Side-chain changes in a nanobody against an Rv0078-like regulator domain

The target was a Nocardia terpenica protein containing a transcriptional regulator Rv0078-like C-terminal domain. The site was mostly helical, with a short loop at one edge, and mixed small and hydrophobic residues with charged ones.

Target sequence: MLEMVDEQTMRAIVTRASGAGSPWEAAMTGLNAFLDRCLDPVYQQICFLDGPSALGFVQWWEHGEKHVEGVLTAVLASLREDRSIVTADVDVLGTALYGALTAAALTIARSEDQQAARDTMGRTLIELLEGLRPAVPTRRRR

Starting nanobody: DVQLQASGGGSVQAGGSLRLSCVASQNISDFVAIGWYRQVPGSQRERVALIVLKFITYAGSVEGRFTISRDNAKNSIYLQMNNLKPEDSAVYYCRAIDFGSYWGQGTQVTVSS

Backbone model:
């Protein structure tokens, strides 16, 4: 059950991201697709409400990380290659991003107004990712 | 279940070339990413080259020397390795990435001084 729901989620994300014209566009589309999936009651219940108690926290965390580590680091490596982001270590950043995405999913699942939580989390996660972009030089010429 | 068959390893002298192949049991365009990793004994596997959706990325240590490519009709990816160095000696693995990942069996590359 858990793997089947996670595979469905990945397919939905990939479908929306496959038309992107740049790694940044693919990453932003993928992030929004993931957050929209976090509103799905079956996904919430199986992966984020039942999962931790069924597996225990450590096993649940490691299960999720093991299964999404490849996607997160591949996307981040692509973003660094095209210079959409600056980072010294895509693997460590992937671990931090996994934590942030997990926290977003848990927050949405536990909220009374889940759409509002999704929208707030989405804006905040985008701000975090924008913070990784190269600085845009401010040049003033007359 | 996805099966990946890697081949093409061998021994060469420094400066030489090898071409690795990996054949998948299903359509490779279905994966988020597909590509090559390598491992020296006692170390973790390191990313060498990936195709992520349609975007290619390389490790800095191989950029300009290695070229990844794919042939969707044959469900295959390739790694052309030129100007090989002793530091490139490792077991090379192909990996397909979706939810979770699938690993091929490794193929040994040995580069002599």

Residues are numbered sequentially along each chain, not by an antibody scheme. Every structure here, and every gain, loss or tie, is a computed estimate rather than a measurement.

At the start, the nanobody's CDR2 covered the target's A20–P23 loop and the helix around A74 and S78, while CDR3 reached toward target E7, H67 and V71. Binder R47 and R95 formed salt bridges with target D91 and E69, respectively. This design served as the initial running best.

The first variant combined F55Y and Y58R in CDR2, and its predicted affinity was lower. Binder F55 had rested against target G21, S22 and P23. Tyrosine hydrogen-bonded to the backbone of target A20 and S22 but lost G21, while position 58 only grazed target E81 with either side chain.

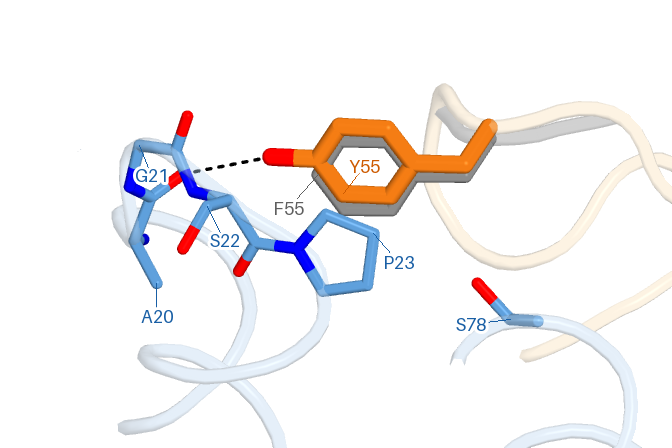
F55Y beside target A20–P23 and S78, with the old side chain gray, the new one orange and target residues blue. In every panel, a dashed line is a polar contact in that particular model; only those that persist from model to model count as bonds in the text.

F55V together with F99Y in CDR3 was strongly disfavored by the calculation. Binder F99 had lain against target D6, E7, M10, H67 and V68. The variant could not be placed reliably on the target, and the two changes could not be judged separately.

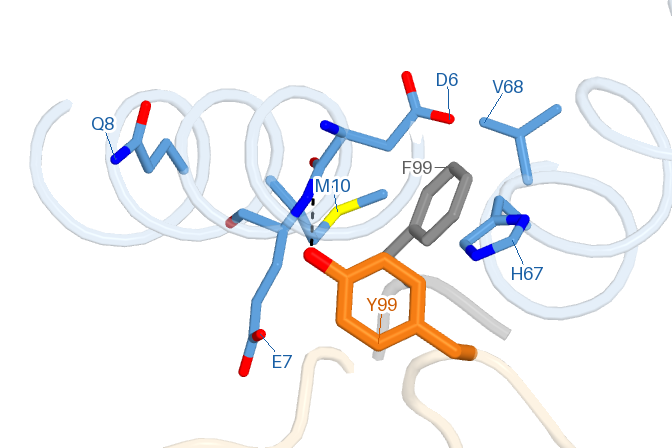
F99Y with target D6, E7, Q8, M10, H67 and V68.

T57A in CDR2 gave much lower predicted affinity. Alanine still touched target A77 and E81, as threonine had, so the local contacts did not explain the drop. Farther away, binder F99 lost target D6, H67 and V68 and gained R11, suggesting a shifted fit.

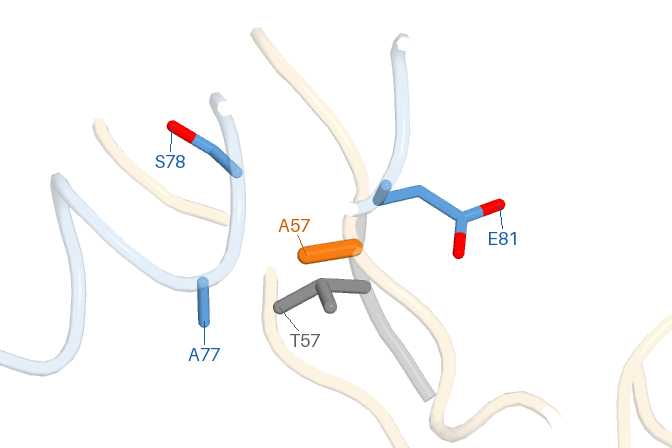
T57A with target A77, S78 and E81.

With L53I and F55H, predicted affinity was again far lower. Binder L53 had touched target A17, next to the loop under F55. Moving the leucine's branch point and making the ring polar may have disturbed that patch, but the model gave no dependable arrangement to inspect.

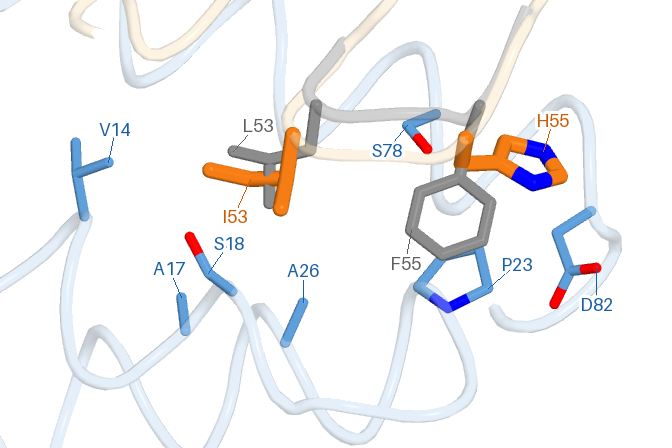
L53I and F55H among target V14, A17, S18, P23, A26, S78 and D82.

The calculation strongly disfavored T57Y. Tyrosine kept the contacts with target A77 and E81, and binder R47 was no longer close to the like-charged target R80, neither of which explained the loss. Since alanine had also fared poorly, threonine's intermediate size may have suited this spot.

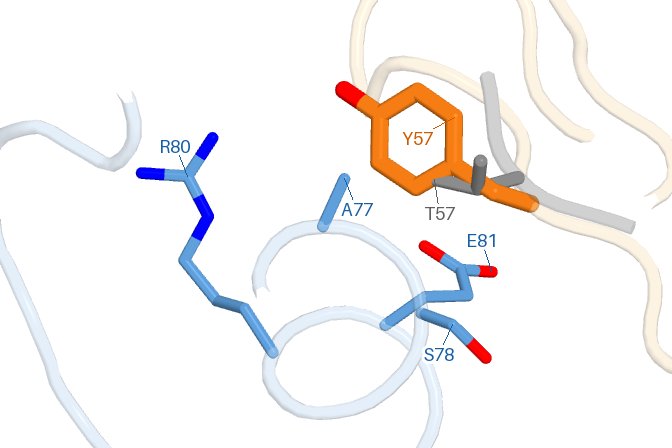
T57Y with target A77, S78, R80 and E81.

F55Y alone had much lower predicted affinity. The hydrogen bonds to target A20 and S22 again came with the loss of G21, and binder G100 lost its backbone hydrogen bond to target H67. New hydrogen bonds need not pay, since burying a hydroxyl costs it its water partners.

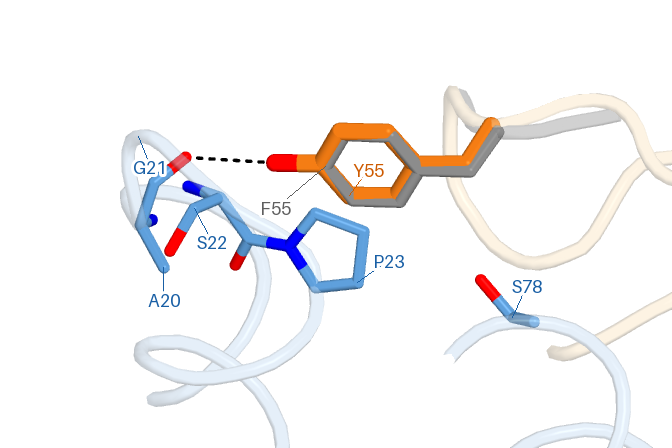
F55Y with target A20–P23 and S78.

V52A in CDR2 was heavily disfavored by the calculation. Valine had sat against target A74 and S78, and with alanine the binding mode became uncertain. Such small target residues probably needed the binder to supply the bulk between them.

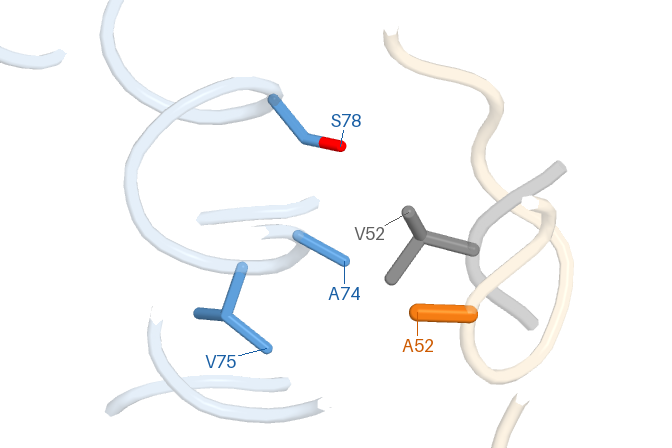
V52A with target A74, V75 and S78.

Pairing V32I in CDR1 with F55Q left predicted affinity far lower. Isoleucine kept valine's contacts with target V14 and V71, but glutamine left the loop for target S78 and E81. Binder K54 also lost its hydrogen bond to the target A20 backbone. Leaving the loop was a plausible cause, though neither change was isolated.

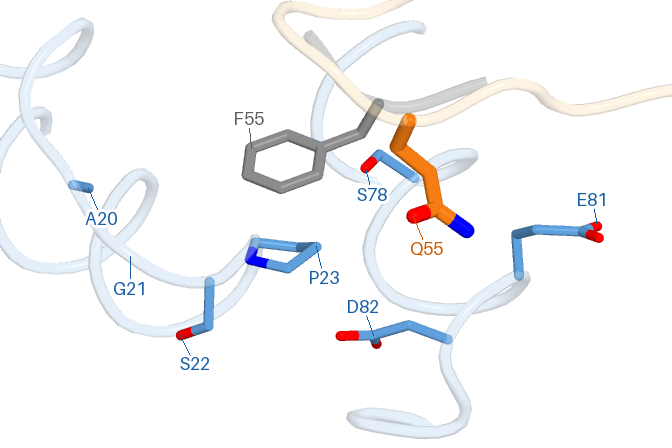
F55Q with target A20–P23, S78, E81 and D82.

V32P with D98F in CDR3 gave higher predicted affinity and became the running best. Binder D98 had only skimmed target M10, H67 and V71, whereas phenylalanine settled against target E7, M10, R11 and V14. Proline kept target V14 but lost V71, binder F99 gave up target M10 and V68, and binder L53 moved from target A17 to S18. A ring suits methionine, valine and the aliphatic stems of charged residues, but the gain belonged to the pair, and both were carried forward.

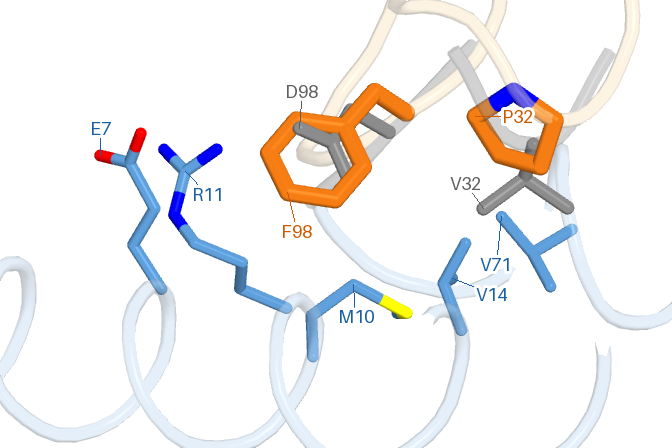
V32P and D98F with target E7, M10, R11, V14 and V71.

On that background, L50E in CDR2 lowered predicted affinity. Leucine had covered target A74, while glutamate made only glancing contact with A74 and A77. Those methyl groups presumably offered nothing to a carboxylate.

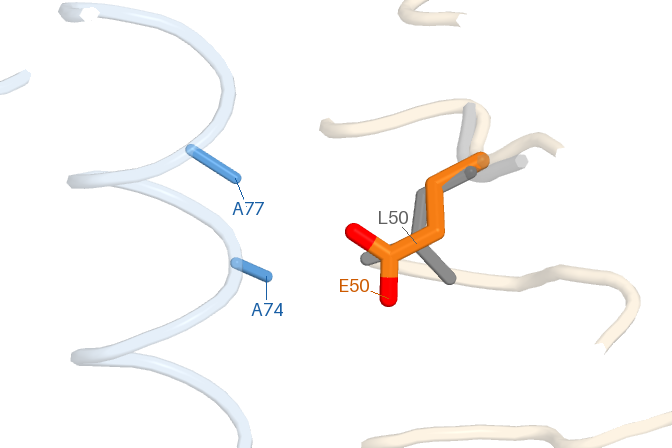
L50E with target A74 and A77.

P32K was strongly disfavored by the calculation. Proline had leaned on target V14, and the lysine variant had no trustworthy placement. A long, charged side chain was probably a poor match for this hydrophobic spot.

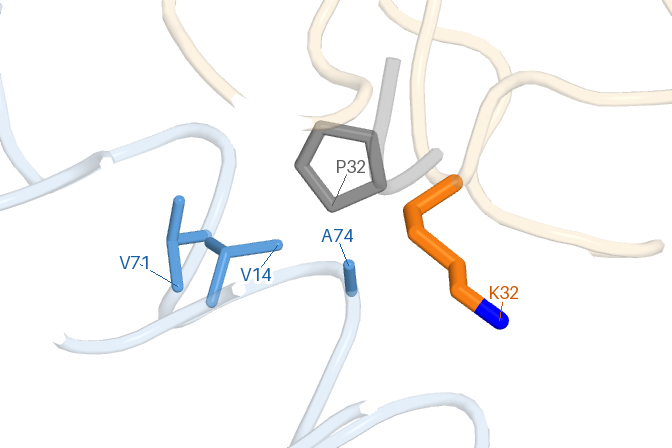
P32K with target V14, V71 and A74.

Predicted affinity was much lower with F55M. Methionine still reached target S22 and P23 but not G21, and the hydrogen bond from binder K54 to target A20 disappeared. Hydrophobicity alone seemed insufficient here.

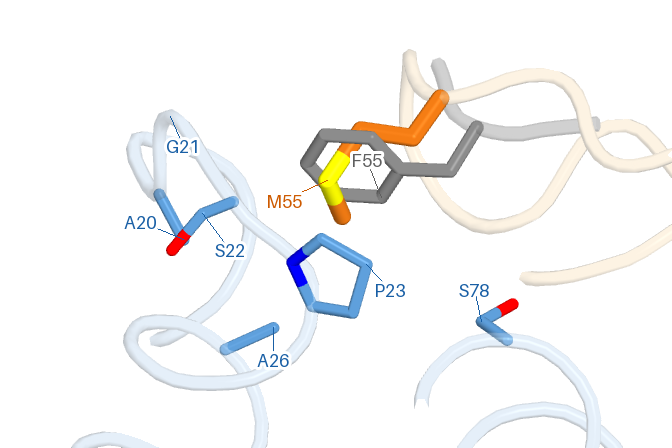
F55M with target A20–P23, A26 and S78.

P32G also gave far lower predicted affinity. Glycine scarcely reached the target's V14, which proline had contacted well. The missing side chain and a more flexible CDR1 could both have contributed.

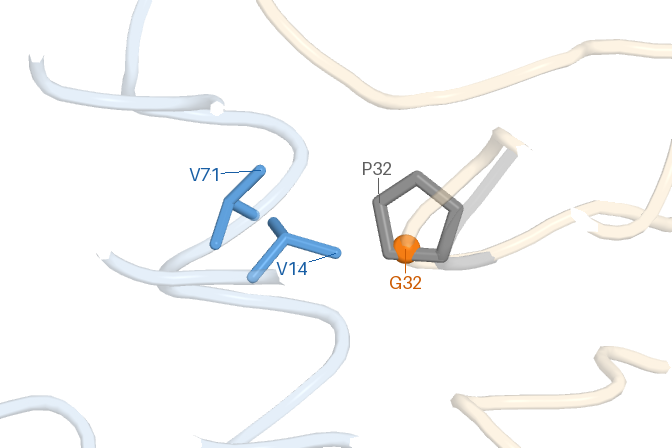
P32G with target V14 and V71.

F55M combined with Y58R was disfavored by the calculation, though less than F55M alone. The contact with target G21 and binder K54's hydrogen bond were again lost. Y58R had now softened the penalty of both F55Y and F55M, which its faint contact with target E81 did not explain.

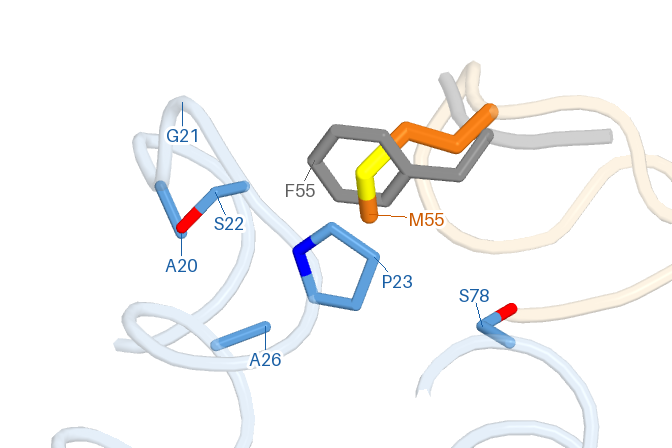
F55M, from the paired variant, with target A20–P23, A26 and S78.

For L53N with R95V in CDR3, predicted affinity was much lower. Asparagine traded leucine's contact with target S18 for marginal ones with A17 and A26. Valine made no steady target contact, removing the salt bridge to target E69, and binder R47 lost its bridge to target D91 too. Either change could have been responsible.

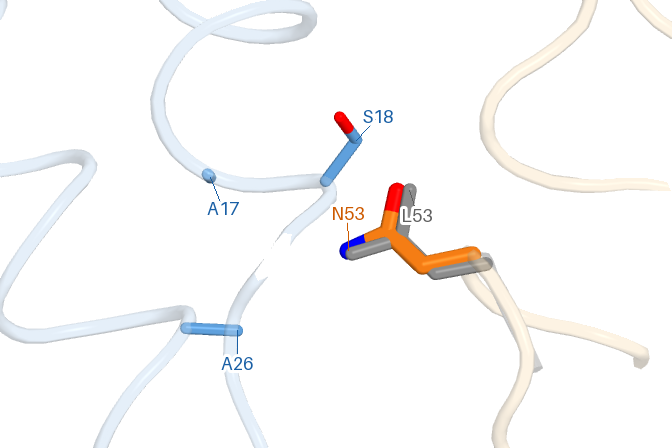
L53N with target A17, S18 and A26.

Y58T left predicted affinity about the same and was not carried forward. Both side chains merely brushed target E81, consistent with a position at the rim of the interface.

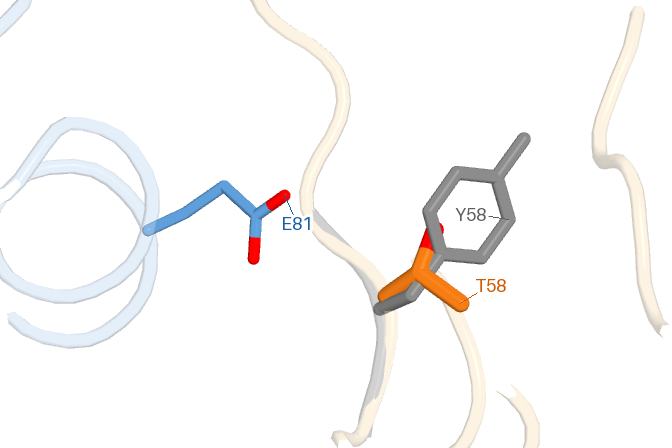
Y58T with target E81.

F99Y on its own was favored by the calculation and became the running best. Phenylalanine had by then been touching target E3, D6, E7 and H67. Tyrosine lost E3, kept the others and hydrogen-bonded to target D6 and H63, so these polar neighbors probably rewarded the hydroxyl. Binder V52 also gained target V75, and binder L53 regained target A17. The result pointed toward F55V as the problem in the earlier pairing, although the background differed.

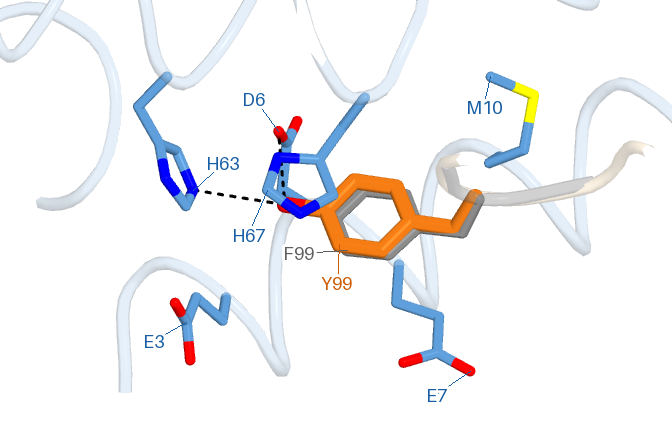
F99Y with target E3, D6, E7, M10, H63 and H67.

With Y99S, predicted affinity was essentially unchanged, and tyrosine stayed. Serine gave up the hydrogen bonds to target D6 and H63 but made one to H67, and touched target E7 and M10. A hydroxyl with a partner seemed to matter more here than a ring.

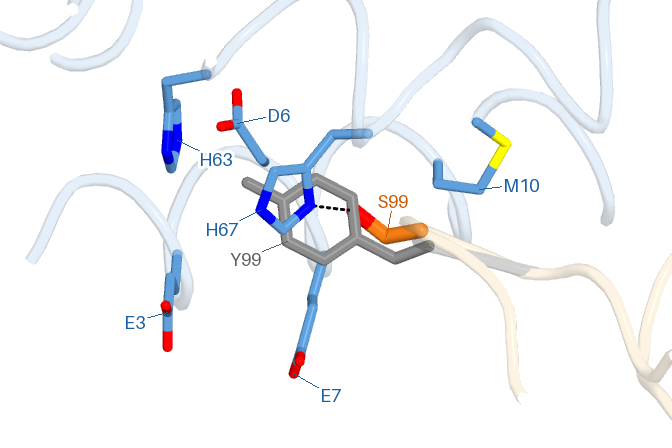
Y99S with target E3, D6, E7, M10, H63 and H67.

The overall best carried V32P, D98F and F99Y. Its predicted affinity was much higher than that of the starting nanobody, and its interface was modelled with confidence.

Final nanobody: DVQLQASGGGSVQAGGSLRLSCVASQNISDFPAIGWYRQVPGSQRERVALIVLKFITYAGSVEGRFTISRDNAKNSIYLQMNNLKPEDSAVYYCRAIFYGSYWGQGTQVTVSS

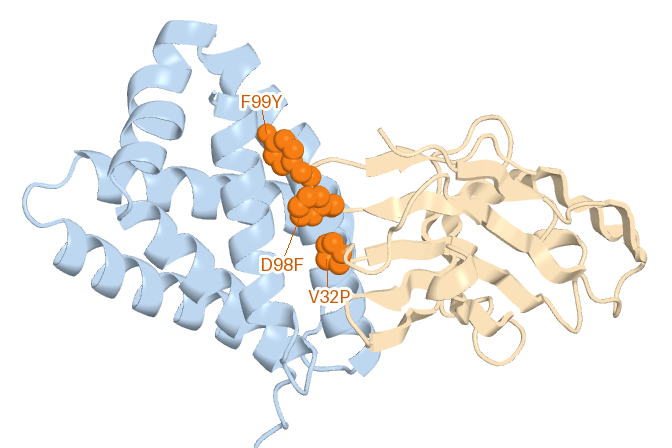
The final complex, with the target pale blue, the binder pale orange and the side chains that differ from the start as orange spheres.

For this target, the predictions favored a largely hydrophobic CDR2: L50 and V52 over the helix around target A74, T57 beside target E81, and F55 on the target's G21–P23 loop. Every variant that replaced F55 was disfavored. They also favored P32 against target V14 together with F98 against target E7, M10 and R11, and a hydroxyl-bearing residue at binder position 99, near the target's D6, H63 and H67. The best design retained binder L53 against target A17 and S18, the hydrogen bonds from binder K54 and G100, and the salt bridges from binder R47 and R95, though none was tested alone. Binder position 58 tolerated a smaller residue. The predictions argued against glutamate at binder position 50, lysine or glycine at 32, alanine at 52, and either alanine or tyrosine at 57.